The starting design is a 119-residue nanobody that sits against a calponin-homology (CH) domain-containing protein from Durocryptodira, touching it with all three CDR loops and part of its framework. The structures and binding outcomes described here all come from computation, and none has been measured.

Target sequence: PPKEKPKRPALDRRELTRPRLAPRAQSRKALVEKFGGAASGPAPNIKKTGGTNTIKNMLLEWCRAKTRGYEHVDIQNFSSSWSSGLAFCALIHKFFPDAFDYAALDPANRRENFALAFATAEQHADCAPLLEVEDMVRMSVPDSKCVYTYVQELYRSLVDKGLVKTKKK

Starting nanobody: EVQLVESGGGVVQPGGSLRLSCAASGFFSRIINEYWYRQAAGIERELIASIMRGGSTKYVDSVKGRFTISRDNSENTMYLQMNSLRAEDTGLYYCAAIAIRKTRAPAYWGQGTLVTVSS

Folding the sequences together gives this model.
Amino acid sequence: PPKEKPKRPALDRRELTRPRLAPRAQSRKALVEKFGGAASGPAPNIKKTGGTNTIKNMLLEWCRAKTRGYEHVDIQNFSSSWSSGLAFCALIHKFFPDAFDYAALDPANRRENFALAFATAEQHADCAPLLEVEDMVRMSVPDSKCVYTYVQELYRSLVDKGLVKTKKK
Amino acid sequence: EVQLVESGGGVVQPGGSLRLSCAASGFFSRIINEYWYRQAAGIERELIASIMRGGSTKYVDSVKGRFTISRDNSENTMYLQMNSLRAEDTGLYYCAAIAIRKTRAPAYWGQGTLVTVSS
């Protein structure tokens, strides 16, 4: 295929050419800009059509579409569907299938699943590690707001890498 | 805290073989996934192989059938057996690992070992 790589994620990060460096600092601004153009203030959903639920439902459906066919994953919400960690693994594996063997994962190994997912997303997508593995393991059902925020960050990072095409021009 | 040290790079003729090693040391609870990357001059570093703690492996198409990643759990050492080497395999080879430390599982990188395939 031609070189249609976007000029953002691959062009100058240099993380691919050297060992781990200082943490990223610019992702917060990109997050705000990509999800509706609103600041992350009190009204993250500026659209008047259906408000917050419309944007959240679109992201949920995106997660469902990207994880179609992944064993043990049926994303229905931003809370209990993510408890095993495999929903995170599946979503990330869809974009980085050579990074790990999804078929080898076990839903019971929650700590390892969260760790693998968050580290892989940070390593390959420059996705800020907004969730702590121990916090996720401590709670049998993850907090919906925390999961939604993380998935928004992942989405933005994938767009910045040119792995997700924005539909409008 | 976690240190990864590669070894085994060198000069080899096309068609030859090399075995790279990546030894892990330092303070960590568990390594859950390990990787080999390579970087040729002037291009971006690329993932070439990965191995999970349980032994499951993945390879990119350009090395399948020629390279084998493996791990010796008793020595905390990962290997890359490279056979049928070609000039385009020349580059700096890095190992990387995801290791659990307390509340996080960051990725760690080695310094690299040089592989030169030339006649």

Residues are numbered sequentially along each chain, not by an antibody scheme. CDR2 lies along an acidic target loop that includes D98, A99, F100 and D101. CDR1 reaches from that loop to the helix bearing E112, A115 and L116. CDR3 follows the same helix and extends to target E134, while the framework meets Q123 and H124. Each round compares a variant with the best design so far.

What happens when the binder takes T57->P and I98->L together? T57 in CDR2 has no lasting contact with the target, and I98 in CDR3 rests on target A119.

The pair is predicted to strengthen binding greatly, and both swaps are carried forward. Binder L98 reaches target L116 as well as A119, while P57 still has no regular partner. The pose shifts, and binder S56 now hydrogen-bonds to target D101 through its backbone instead of its side chain. Leucine may fit the hydrophobic helix face better, and proline may stiffen CDR2, but neither can be credited alone.

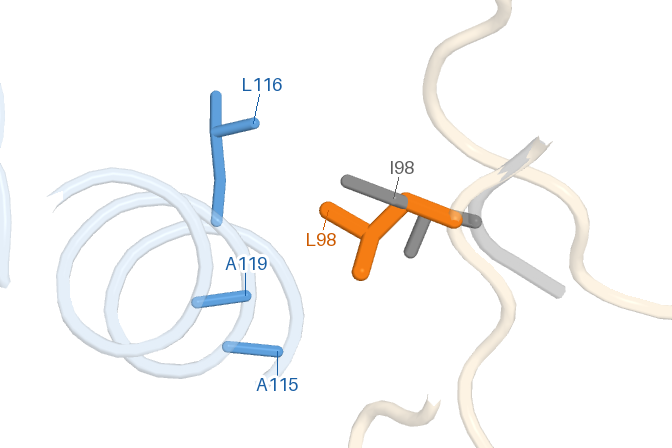
I98->L beside target A115, L116 and A119, with the old binder laid onto the new pose, the old side chain gray, the new one orange and target residues blue. Dashes in these pictures mark polar contacts in a single prediction; the text counts only contacts that most of the models share.

How does K58->E in CDR2 fare? The lysine lies against target D98, F100 and D101.

This swap is predicted to weaken binding sharply and is dropped. The variant has no reliable pose from which to read contacts. A likely explanation is that glutamate puts a negative charge beside two aspartates, where lysine offers a complementary one.

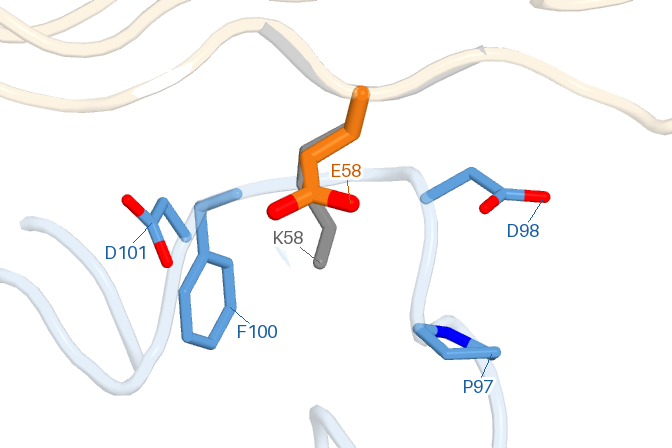
K58->E laid onto the earlier pose, near target D98, F100 and D101.

Binder S50 in CDR2 hydrogen-bonds to the backbone of target D98 and A99. What does S50->N do?

Predicted binding is about the same, so serine stays. Asparagine bonds to the same stretch of backbone, with some rearrangement of nearby packing. Either small, neutral, polar side chain seems able to do this job.

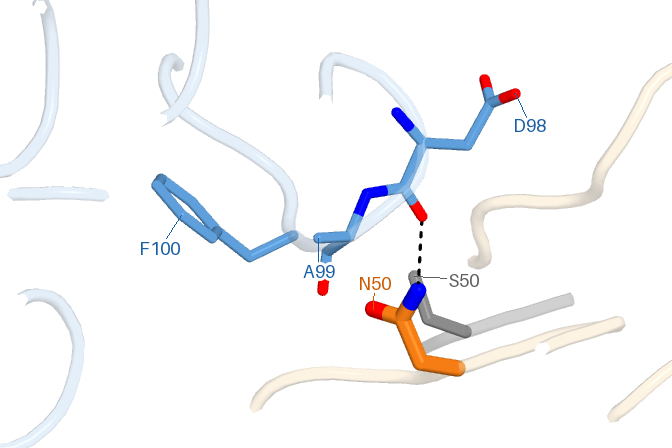
S50->N beside target D98, A99 and F100.

What follows from I32->R in CDR1, where isoleucine sits against target E112 and L116?

Binding is predicted to weaken greatly, and I32 is retained. No dependable pose emerges. Although arginine could in principle pair with E112, it probably sacrifices a compact hydrophobic fit against L116 and brings a charge into a partly buried spot.

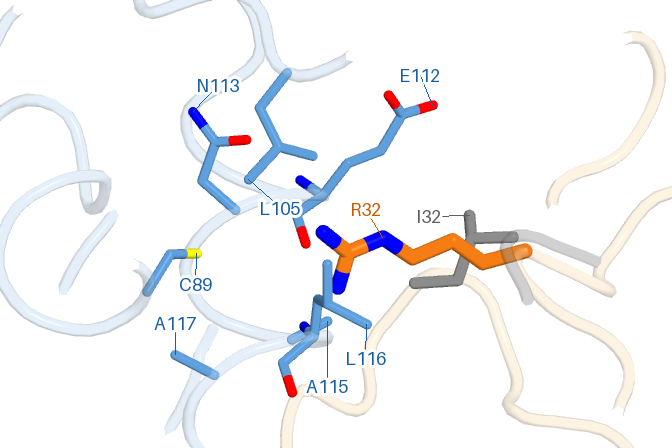
I32->R placed on the earlier pose, with target residues including E112, A115 and L116.

In CDR3, T103 touches target E134. Does T103->V make a difference?

The swap is predicted to leave binding essentially unchanged and is not kept. Valine still touches E134, although the pose moves and binder Y37 loses its hydrogen bond to target Q123. Valine has roughly threonine's shape without the hydroxyl, which suggests that this group contributes little.

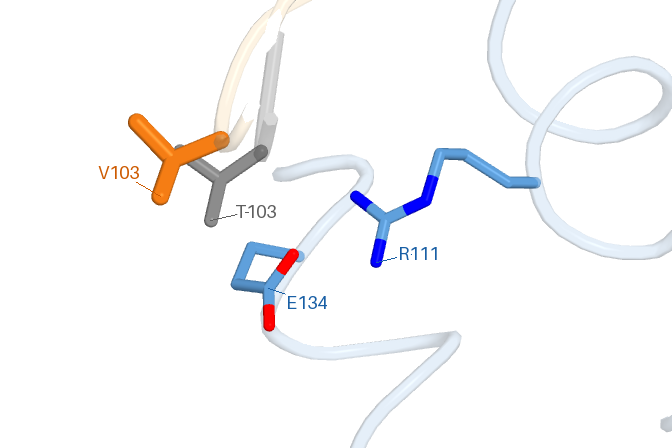
T103->V near target R111 and E134, with the old binder laid onto the new pose.

What about S50->F, at the binder serine that bonds to the backbone of target D98 and A99?

Phenylalanine is predicted to weaken binding severely, so it is set aside. The variant cannot be placed with confidence. The ring cannot replace serine's hydrogen bonds and is probably too large for a site so close to the target's main chain.

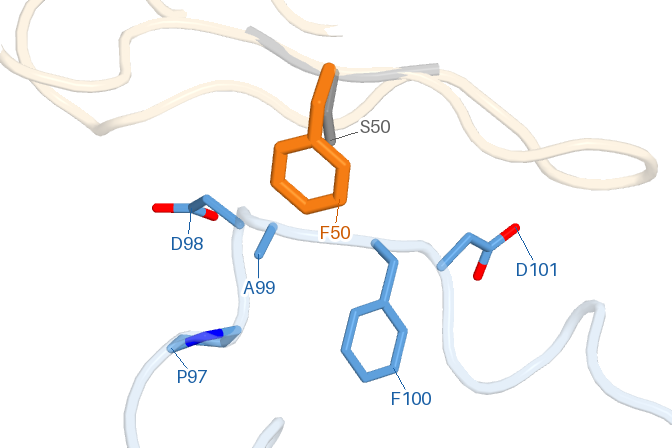
S50->F overlaid on the earlier pose, along target residues P97 to D101.

How do K58->Y and I100->L work in combination? Binder K58 contacts target D98, F100 and D101, while I100 in CDR3 contacts target R111, E112 and A115.

Together they are predicted to weaken binding greatly, and the pair is rejected. Y58 keeps the lysine's partners and hydrogen-bonds to D101, while L100 touches only R111. In the shifted pose, binder L47 loses target H124 and binder V60 loses target D98. Removing a positive charge may be the cost, but this round alone cannot separate the swaps.

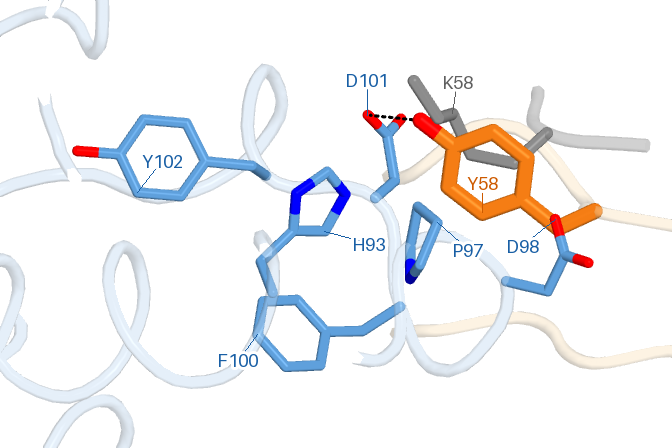
K58->Y among target residues including D98, F100 and D101.

What does I100->L do by itself, replacing the binder isoleucine that meets target R111, E112 and A115?

Alone, it is predicted to strengthen binding, and it joins the best design so far. Leucine touches only R111, but the pose adjusts so that binder K58 forms a salt bridge with target D101 and binder T103 makes a backbone hydrogen bond with target V133. The benefit may come from this repositioning, since leucine's own contacts do not explain it. The result also points to K58->Y as the harmful part of the previous pair.

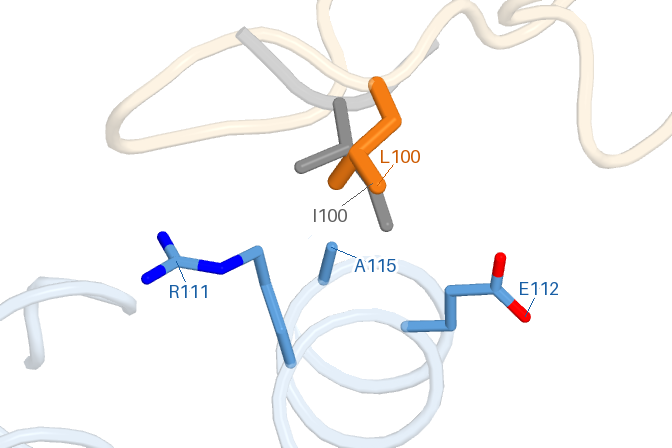
I100->L beside target R111, E112 and A115.

With L100 in the binder, how does I32->R turn out? I32 still rests on target E112 and L116.

Once again arginine is predicted to weaken binding sharply, and it is discarded. As before, the pose is uncertain. The apparent need for a hydrophobic side chain here survives the change in CDR3.

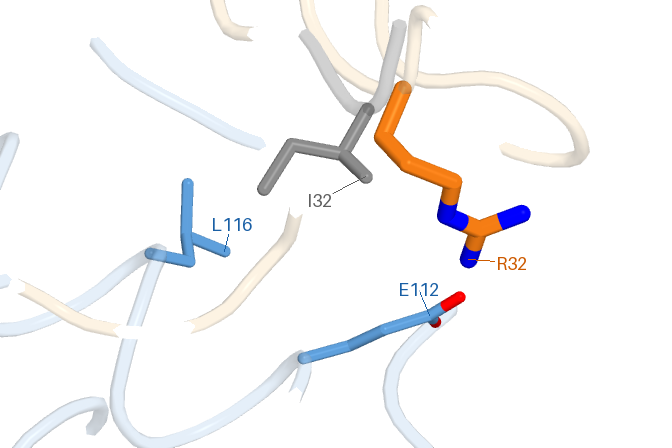
I32->R superimposed on the earlier pose, next to target E112 and L116.

A107 in CDR3 only grazes target R8 and Q123. What comes of A107->F?

The larger residue is predicted to strengthen binding and is carried forward. F107 settles against Q123, and binder L98 regains its contact with target L116, though the backbone bond from binder T103 to target V133 is lost. The ring plausibly covers surface that alanine is too short to reach.

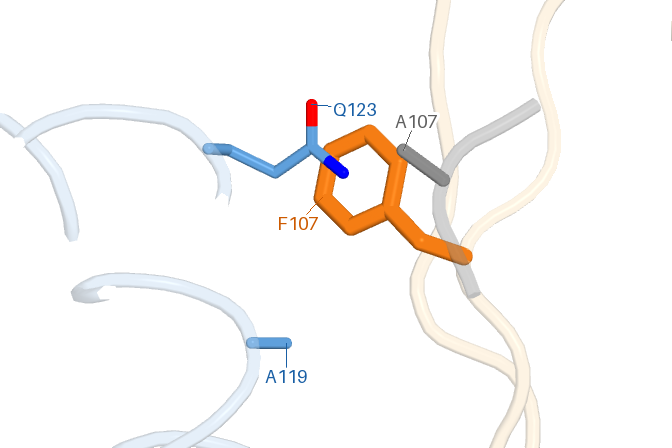
A107->F beside target A119 and Q123.

What is the effect of G55->N in CDR2, where glycine just brushes target D101 and A104?

It is predicted to weaken binding, so glycine remains. Asparagine finds no stable partner, and neighbouring binder S56 loses its backbone hydrogen bond to D101. Glycine may allow a backbone turn that presents S56 to the target.

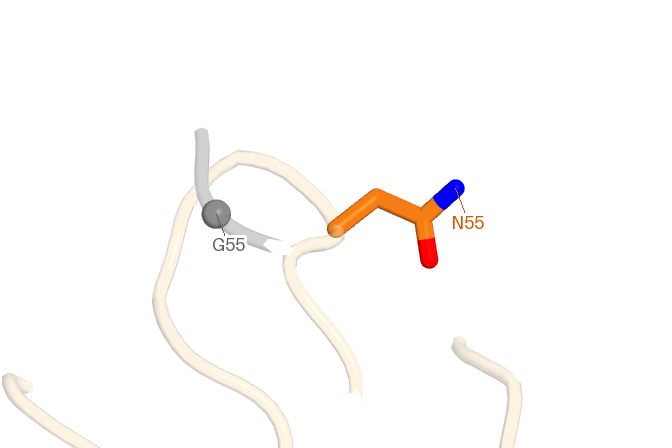
G55->N with the old binder laid onto the new pose and no target residue close enough to draw.

N33 in CDR1 hydrogen-bonds to the backbone of target A99. How does N33->D compare?

Aspartate is predicted to weaken binding by a wide margin and is not adopted. No trustworthy pose is found. Despite its similar shape, aspartate cannot donate a hydrogen bond as the amide can, and its charge is probably unwelcome near the acidic loop.

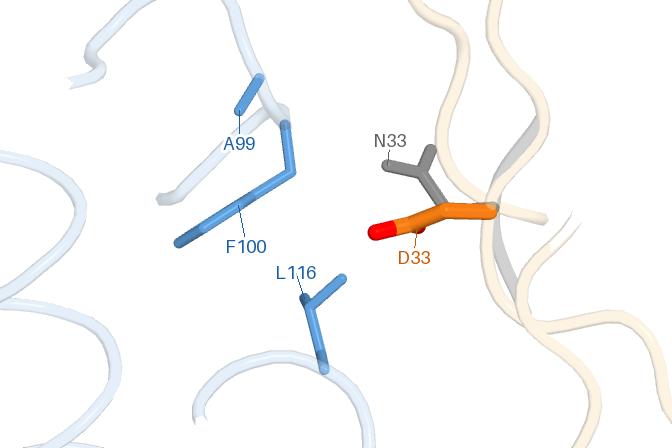
N33->D laid onto the earlier pose, near target A99, F100 and L116.

And S50->D, at the binder's link to the backbone of target D98 and A99?

Binding is predicted to weaken greatly, leaving serine in place. This variant also lacks a reliable pose. Because the similarly sized asparagine is tolerated in an earlier round, the likely problems are the negative charge and the missing hydrogen-bond donor.

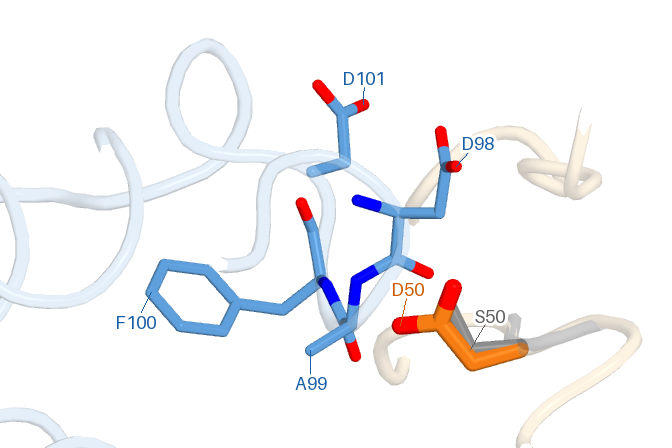
S50->D placed on the earlier pose, beside target D98, A99, F100 and D101.

What if the binder takes both R30->N and T103->S? R30 in CDR1 forms a salt bridge with target E112, and T103 leans on target E134.

Predicted binding holds about level, and neither swap is kept. N30 makes no sustained contact, and S103 only skims target E132, V133 and E134. Unless the swaps offset each other, both original contacts seem dispensable, perhaps because water readily takes their place.

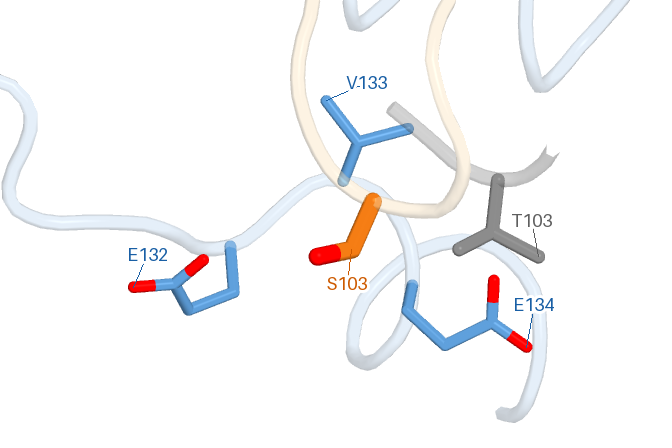
T103->S near target E132, V133 and E134, with the old binder laid onto the new pose.

How does the design respond to K58->F, given the lysine's contacts with target D98, F100 and D101?

The swap is predicted to weaken binding heavily and is dropped. Phenylalanine keeps only the contact with D98. A rigid, uncharged ring appears to be a poor match for this acidic surface.

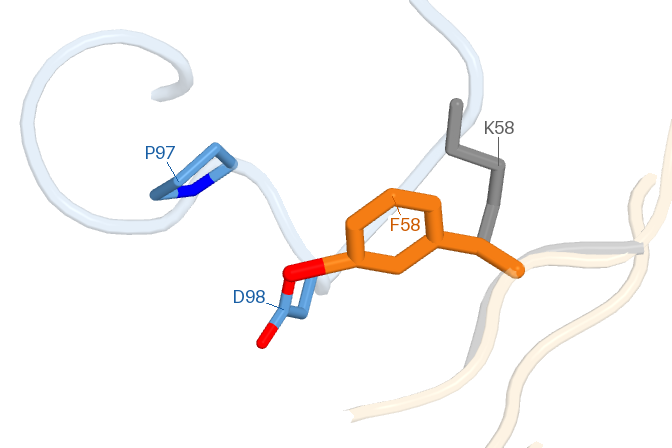
K58->F near target P97 and D98, with the old binder overlaid on the new pose.

Binder G55 makes only glancing contact with target D101 and A104. What does G55->L bring?

Leucine is predicted to weaken binding, and glycine is kept. L55 has no consistent contact. Binder S56 trades its backbone bond to D101 for a side-chain bond, and binder R53 gains a salt bridge with target E112. Polar and hydrophobic replacements thus cost the same backbone bond, supporting the idea that glycine matters for loop shape.

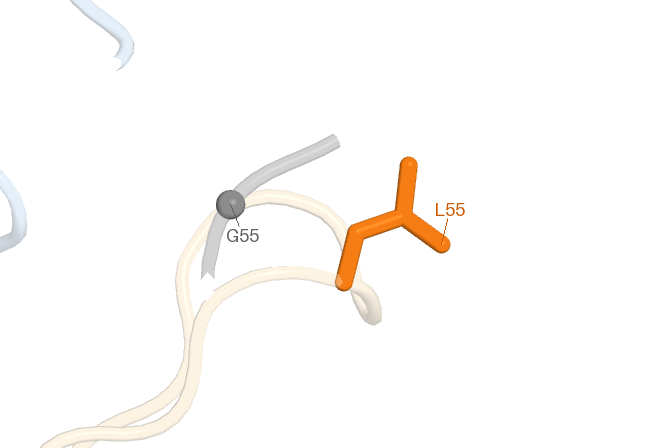
G55->L with the old binder set on the new pose and no target residue near enough to show.

What does K58->Y do as a single swap, with the binder's lysine still lying across target D98, F100 and D101?

It is predicted to weaken binding greatly, so lysine stays. Tyrosine touches target P97 and D98 and hydrogen-bonds to D98, but loses F100 and D101. Glutamate, phenylalanine and tyrosine all remove a flexible, positively charged side chain, the likeliest common cause of their losses.

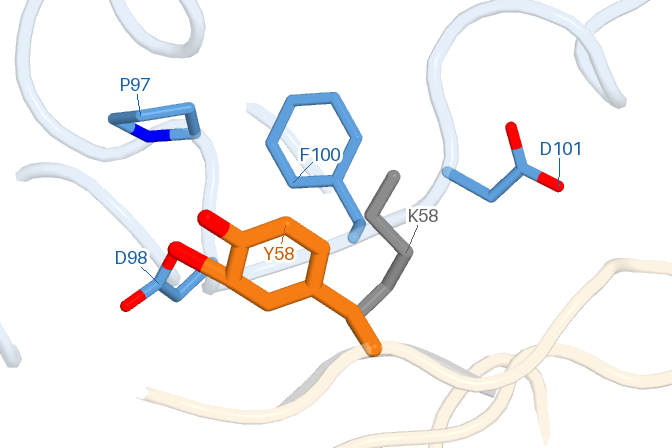
K58->Y beside target P97, D98, F100 and D101.

The best design overall carries T57->P, I98->L, I100->L and A107->F, and is predicted to bind far more strongly than the start, with a confidently modelled interface.

Its sequence: EVQLVESGGGVVQPGGSLRLSCAASGFFSRIINEYWYRQAAGIERELIASIMRGGSPKYVDSVKGRFTISRDNSENTMYLQMNSLRAEDTGLYYCAALALRKTRAPFYWGQGTLVTVSS

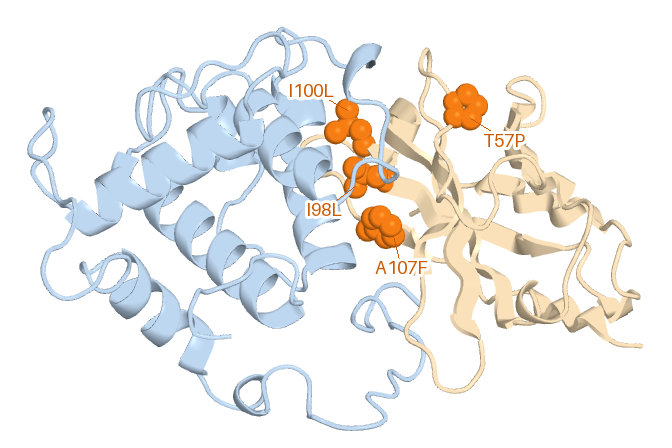
The whole final complex, with the target pale blue, the binder pale orange and side chains that differ from the start as orange spheres.

Along the target's acidic loop from D98 to D101, the predictions favor a binder with lysine at 58, small neutral hydrogen-bond donors at 33 and 50, and glycine at 55. Along the helix from R111 to Q123, they favor hydrophobic binder residues: isoleucine at 32, leucine at 100, phenylalanine at 107, and leucine at 98, which is supported only together with proline at 57. Binder positions 30 and 103 appear more forgiving. The predictions argue against acidic side chains at 33, 50 or 58, aromatic rings at 50 or 58, arginine at 32, and larger residues at 55.